The target is cobalamin biosynthesis protein CbiG from Pseudomonadota.

Target sequence: MKLVLGLGCDRGASLITLETAIDKALASAHLCLEQVAHLASIDKKQDEVALLQLAEKLALPLYFYSAEQLASVPVPSPSAVVMKYVGTPSVSEAAAILAAETDMSDLLVEKYKYRGEEGKNATVSIVRMRTKI

Starting binder sequence: GDAELLAAVRRLERRLRRLLREAREAGLLDDPDVREELEQQFISVVEVDFARENGRPLTAKELDDLEDAQWDAFDIYGDMEAFFEAFLDLMDAQ

Computed backbone of the complex, before any changes:
Amino acid sequence: MKLVLGLGCDRGASLITLETAIDKALASAHLCLEQVAHLASIDKKQDEVALLQLAEKLALPLYFYSAEQLASVPVPSPSAVVMKYVGTPSVSEAAAILAAETDMSDLLVEKYKYRGEEGKNATVSIVRMRTKI
Amino acid sequence: GDAELLAAVRRLERRLRRLLREAREAGLLDDPDVREELEQQFISVVEVDFARENGRPLTAKELDDLEDAQWDAFDIYGDMEAFFEAFLDLMDAQ
């Protein structure tokens, strides 16, 4: 079983914060880092150093999607209060689903939230890639 | 009444705006305790304004969704400061 990680983070989040968030998210679902085939995030993070360092360190492709692309993806439980006061699409879930070329039924970890010691936030979503015919 | 609740919303907005300005001026926008307080003050504004408009408190699920979406918003806007500034502008337009 191959996995896609959808990643969100504060600007300036450390590599350690991203790695810790990923390790915890995988552990929460009894999954292994070796199963990860792709990384995905929002295009506003194309210049985020820690994401680029992570992709290089893991030797994995890192895909970016626009807010419009992410908004088109059905994800669990958007509520009316979010639409009114925040009004933004999901990032980590939608990016993972798009990169896995699947839908939310293959979402194994919806959104694992982690705040690193430097105070920066990271989010990790995990989607199963379809490997069947 | 509605006028008292709206006044409460405005007080909470000013409190969030003040903390955001003070944190920026002090170079504390990355301090974990300050960031957590900013996030909590954002939730407080939404809680009171929602109750004012809807006649009920947020449910536990609605609060969870809002907390999750706050982090998505930081990614969309680029950072926490940019989102809170946009949020306060939204609230001022009401």

All structures and outcomes here come from computation, and none has been measured in an experiment.

## Step 1: Asp72

What does D72P, in the binder's third helix, do to the starting design?

Result: The variant is a poorer predicted binder. Proline touches target Val91 but gives up aspartate's hydrogen bond to that residue's backbone and its salt bridge with target Lys111. It may also strain the helix.

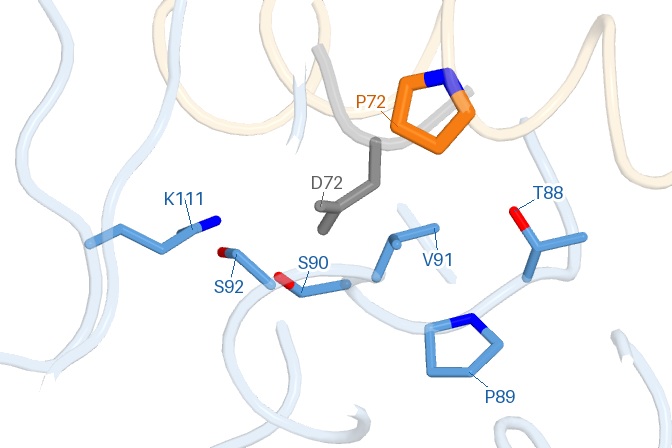
D72P near target Val91 and Lys111, with the old side chain gray, the new one orange and target residues blue. Here and below, any dashes link polar atoms that lie close in one sampled model; a bond that most other predictions lack is treated as absent in the text.

## Step 2: Asp72 again

How does D72M fare at the same position?

Result: It too gives a poorer predicted binder. Methionine rests against target Val91 and Thr123. Since it suits helices well, the loss of aspartate's polar contacts is the likelier problem shared by both substitutions.

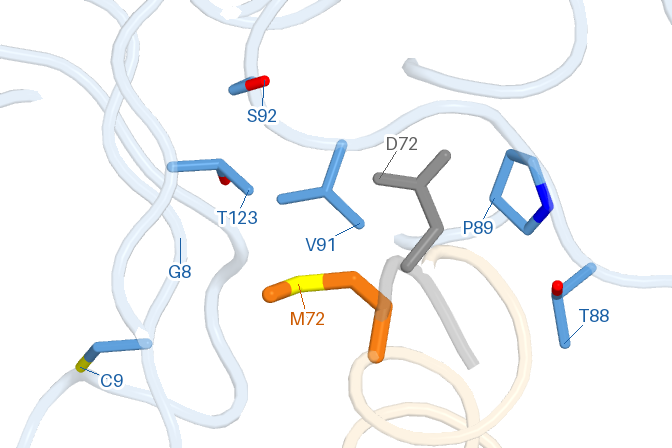
D72M near target Val91 and Thr123.

## Step 3: Helices 3 and 4

What follows from D68P, A69I and F74R in helix 3, with L90K in helix 4?

Result: This is a far poorer predicted binder, with no reliable placement on the target. Originally, binder Asp68 pairs with target Lys113, and binder Ala69 meets target Val82 and Val86. A helical proline or crowding could be responsible, but no substitution is isolated.

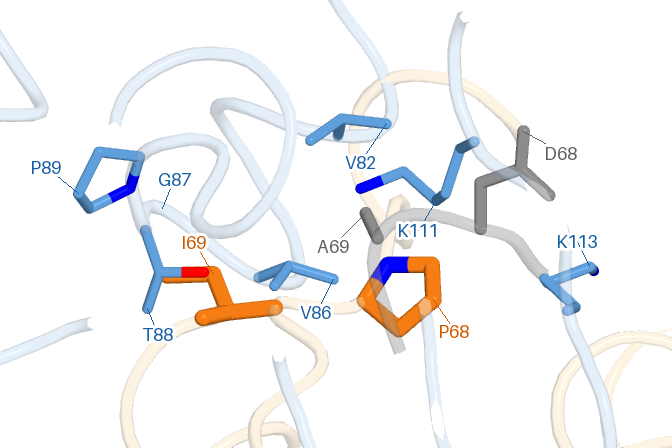
A69I and D68P overlaid on the earlier pose, near target Val82, Val86 and Lys113.

## Step 4: Phe87

How does helix 4 respond to F87D?

Result: Predicted binding is far poorer, and the complex cannot be modelled with confidence. Binder Phe87 lies against target Tyr85, so a small charged residue probably removes hydrophobic support there.

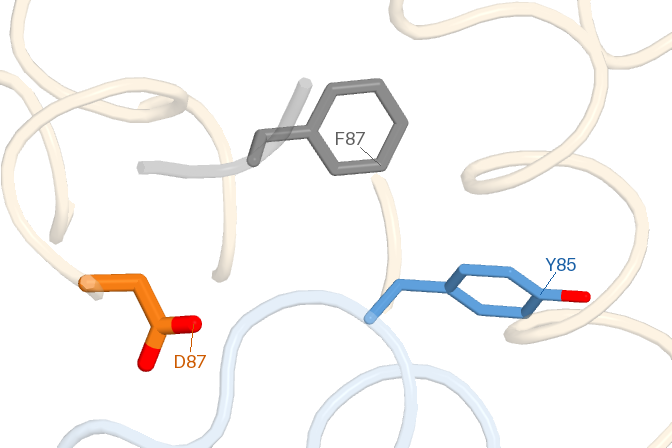
F87D overlaid on the earlier pose, beside target Tyr85.

## Step 5: Ala69

What is the effect of A69V in helix 3?

Result: Valine makes a poorer predicted binder. It touches target Val82 and Val86 just as alanine does, suggesting that a branched side chain adds bulk where there is little room.

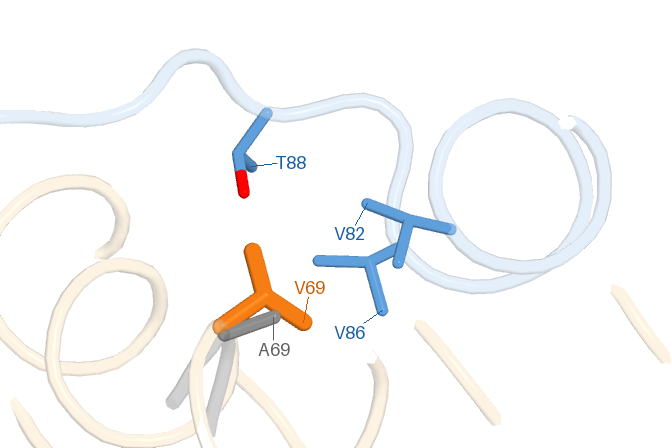
A69V near target Val82 and Val86.

## Step 6: Helices 2 and 3

What happens when R35S in helix 2 joins L66V, W71E and A73N in helix 3?

Result: The combination is a far poorer predicted binder. Binder Trp71 had covered target Lys113, Tyr114, Arg115, Asn121 and Thr123, whereas glutamate sits near the like-charged target Asp10. Serine also loses arginine's salt bridge to Asp10. Both changes plausibly hurt, though the four effects cannot be separated.

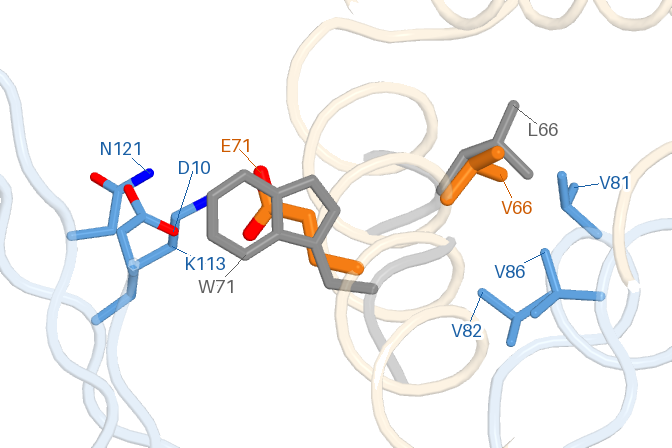
W71E and L66V near target Asp10, Val81 and Lys113, with the old binder overlaid on the new pose.

## Step 7: Arg35

What does the charge reversal R35E do alone?

Result: It yields a poorer predicted binder. The salt bridge with target Asp10 gives way to a probable repulsion, and the hydrogen bond to target Gly119's backbone disappears.

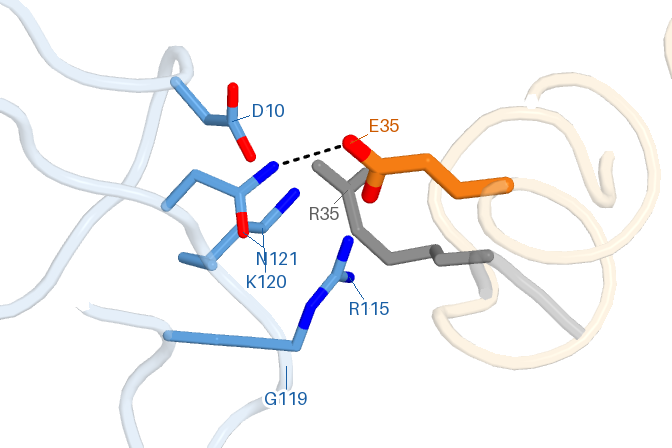
R35E near target Asp10 and Gly119.

## Step 8: Leu66

How does L66F in helix 3 compare?

Result: Predicted binding is about the same. Where leucine only grazes the target, phenylalanine meets its Val81, Val82, Tyr85 and Val86. Binder Phe50 and Ala69 lose contacts with that same patch, perhaps cancelling the gain.

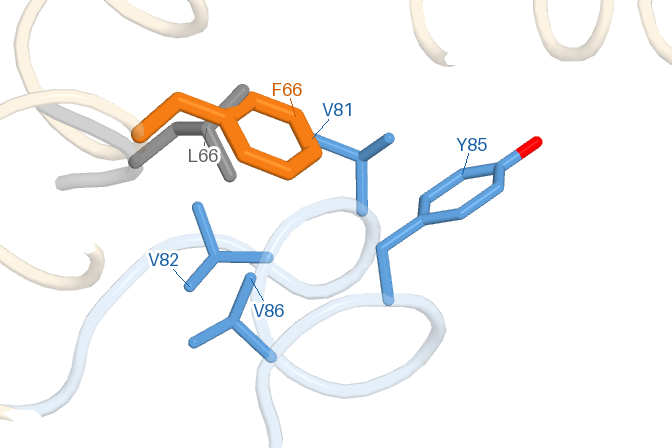
L66F near target Val81, Val82, Tyr85 and Val86.

## Step 9: Asp68

What comes of removing a charge from helix 3 with D68V?

Result: The variant is a comparable predicted binder. Valine stays against target Lys111 and Lys113 without the salt bridge to Lys113. Binder Asp64 and Glu67 now pair with that lysine, which may compensate.

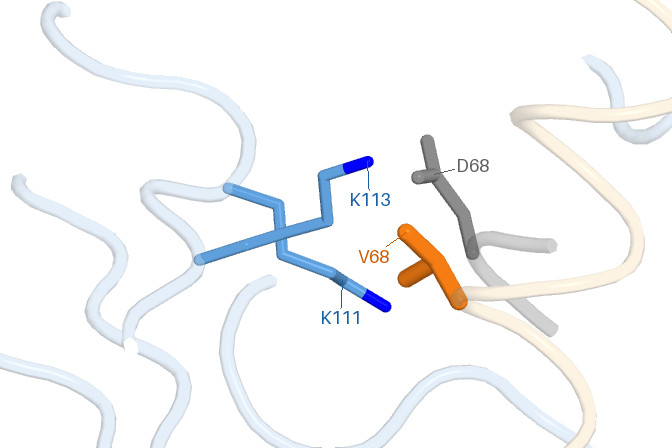
D68V beside target Lys111 and Lys113.

## Step 10: Glu36

What does E36M do in helix 2?

Result: Predicted binding hardly changes. Both side chains merely brush target Arg115, so this position seems peripheral.

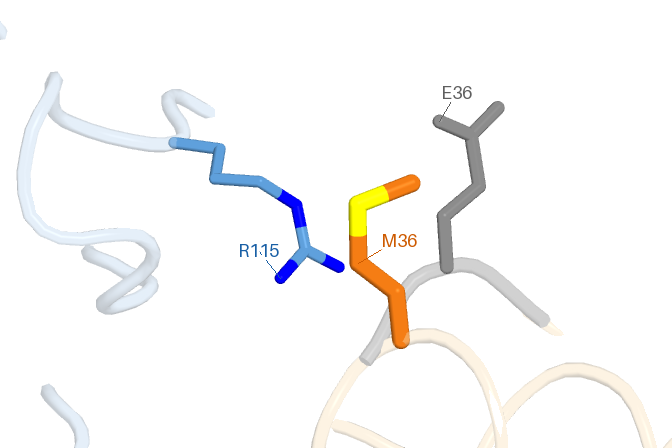
E36M near target Arg115.

## Step 11: Ile76

How does I76K, late in helix 3, fare?

Result: Lysine gives a similar predicted binder. Isoleucine's packing against target Ile42, Thr88, Pro89 and Val91 is exchanged for hydrogen bonds to Thr88, apparently an even trade.

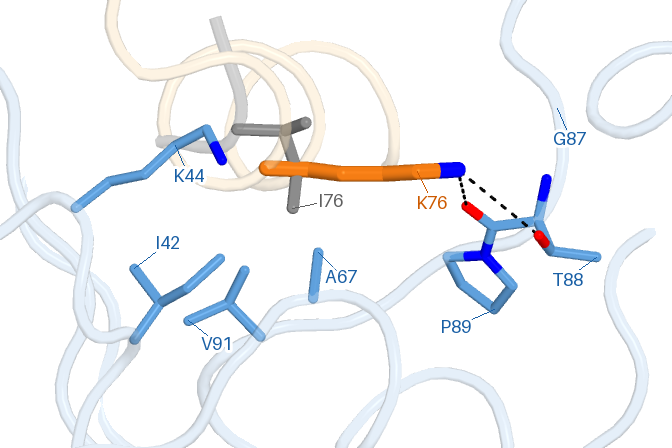
I76K near target Ile42, Thr88 and Pro89.

## Step 12: Ile76 again

What about a ring here, with I76Y?

Result: This is a better predicted binder, and it replaces the starting design as the current lead. Tyrosine keeps target Thr88, Pro89 and Val91 and reaches target Ala67 in place of Ile42. Its broad ring may cover this surface more fully.

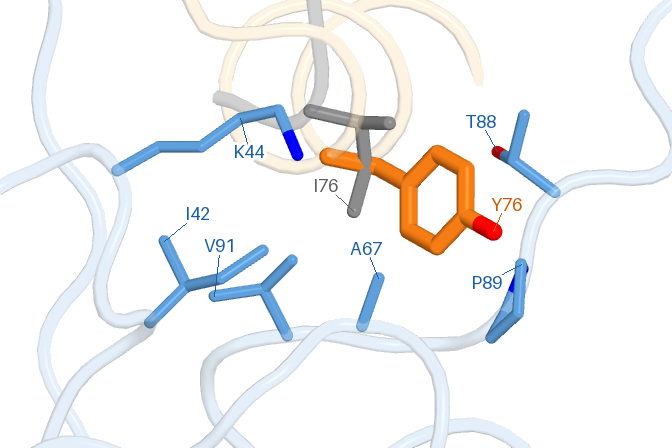
I76Y near target Ala67, Thr88, Pro89 and Val91.

## Step 13: Tyr77

With binder Tyr76 in place, what does the neighbouring Y77H do?

Result: The design becomes a poorer predicted binder than the current lead. Either ring lies against target Thr88, so the contacts do not explain the difference.

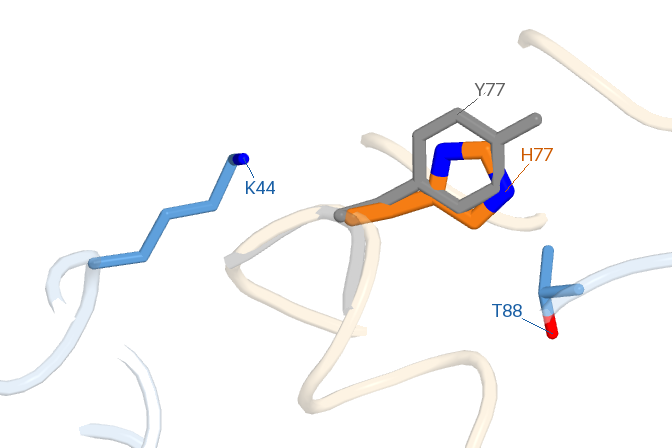
Y77H near target Lys44 and Thr88.

## Step 14: Ser44 and helix 3

How do S44A in helix 2 and E67M, Y76H and Y77H in helix 3 act together?

Result: They make a far poorer predicted binder. Binder His76 retains most of tyrosine's partners but loses target Val91, while binder positions 44 and 67 have little or no contact either way. Y77H is unfavorable alone, but the further drop cannot be assigned to one substitution.

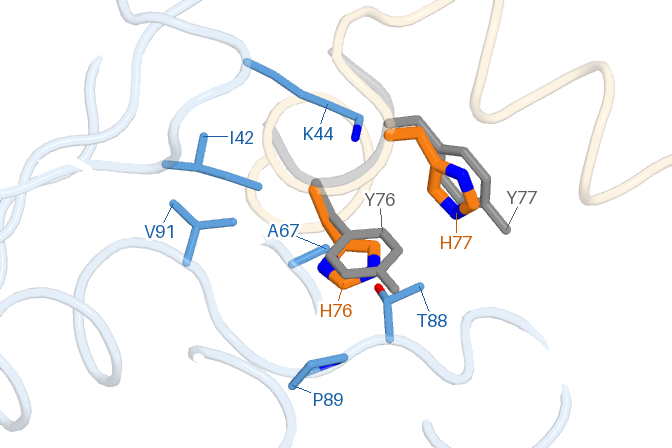
Y76H and Y77H near target Ala67, Thr88 and Val91.

## Step 15: Helix 2 and Trp71

What results from R35Q, F42A and F50Y in helix 2, plus W71Y?

Result: Predicted binding stays level with the current lead. Binder Gln35 hydrogen-bonds to target Asp10 in place of the salt bridge. Binder Tyr50 still meets target Val81, and binder Tyr71 keeps target Lys113 and Asn121. These partial replacements may be enough.

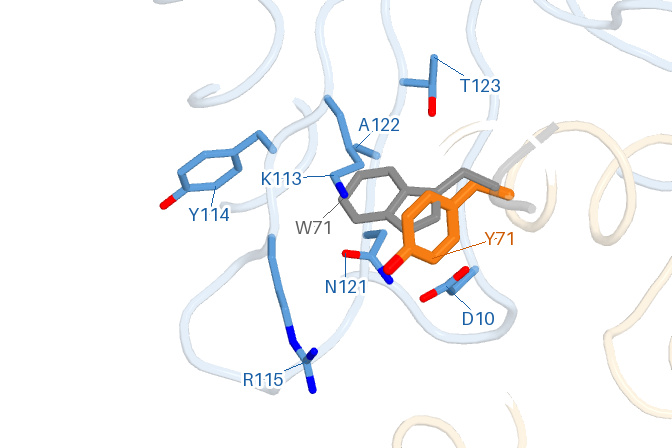
W71Y near target Lys113 and Asn121.

## Step 16: Ala73

What does removing a methyl group from helix 3 with A73G do?

Result: A better predicted binder emerges and becomes the current lead. Both residues only skim target Val86 and Thr88, leaving the cause unclear. Binder Asp72 no longer sits near the like-charged target Glu93, so a small shift may help.

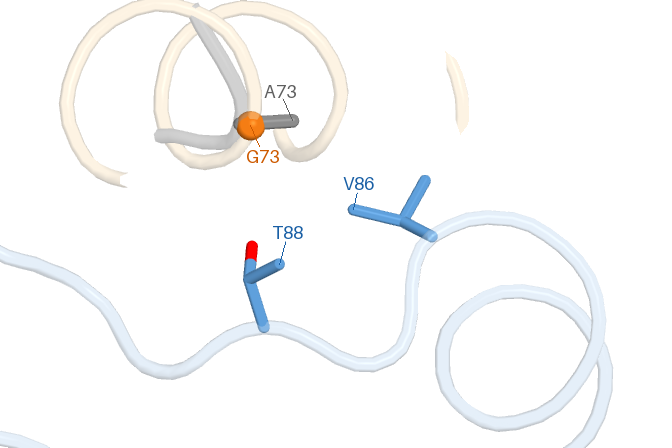
A73G near target Val86 and Thr88.

## Step 17: Met80

How does M80P, at the start of helix 4, compare?

Result: It is a poorer predicted binder. Neither residue makes lasting contact with the target, so the cause may lie in the binder's own shape or packing.

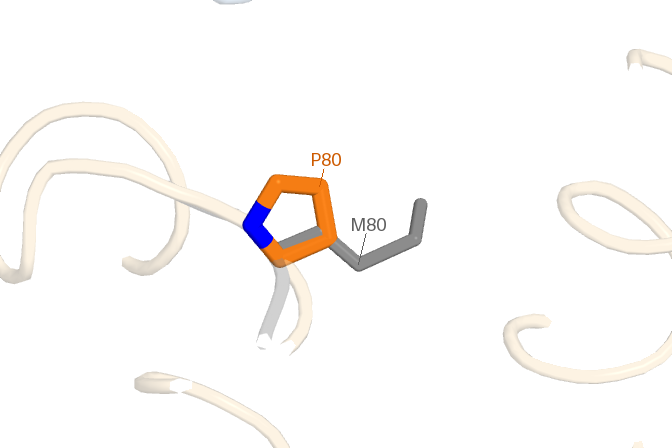
M80P, with no target residue close enough to draw.

## Step 18: Three helices and a loop

What happens with R35K, D65E and L90R in helices 2, 3 and 4, plus D79S in a loop?

Result: The set gives a better predicted binder and becomes the current lead. Binder Lys35 preserves the salt bridge to target Asp10, and binder Glu65 hydrogen-bonds to target Ser79. Binder Arg90 hydrogen-bonds to the backbone of target Tyr85 and Val86, which leucine could not do. Binder Ser79 loses aspartate's salt bridge with target Arg11. The gain cannot be credited to any one substitution.

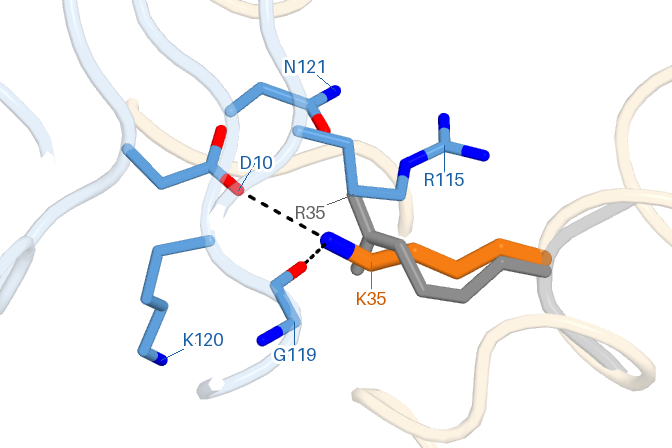
R35K near target Asp10, Arg115 and Gly119, with the old binder overlaid on the new pose.

## The best design

The best design carries R35K, D65E, A73G, I76Y, D79S and L90R. It is a far better predicted binder than the start, with a confidently modelled interface.

Final sequence: GDAELLAAVRRLERRLRRLLREAREAGLLDDPDVKEELEQQFISVVEVDFARENGRPLTAKELDELEDAQWDGFDYYGSMEAFFEAFLDRMDAQ

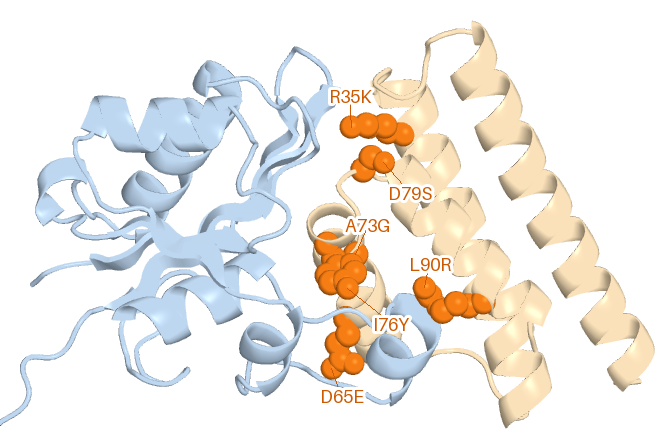
The final complex, with the target pale blue, the binder pale orange and substituted side chains as orange spheres.

## What this target wants

The predictions favor hydrophobic cover for target Val81, Val82, Tyr85 and Val86, supplied by binder Val46, Phe50, Phe83, Phe87 and a small Ala69. Around target Thr88, they favor tyrosines at binder positions 76 and 77 and glycine at 73. Binder position 71 appears to suit an aromatic ring against target Lys113 and Asn121.

Among polar contacts, they favor binder Asp72 opposite target Lys111, and a positive or hydrogen-bonding side chain at binder position 35 that can reach target Asp10. Binder Glu65 and Arg90 are supported only as part of a group, while binder positions 36, 66 and 68 each tolerate the single substitution tried there.

The predictions argue against acids at binder positions 35 and 87, and probably 71. They also disfavor valine at 69, proline or methionine at 72, histidine at 77 and proline at 80.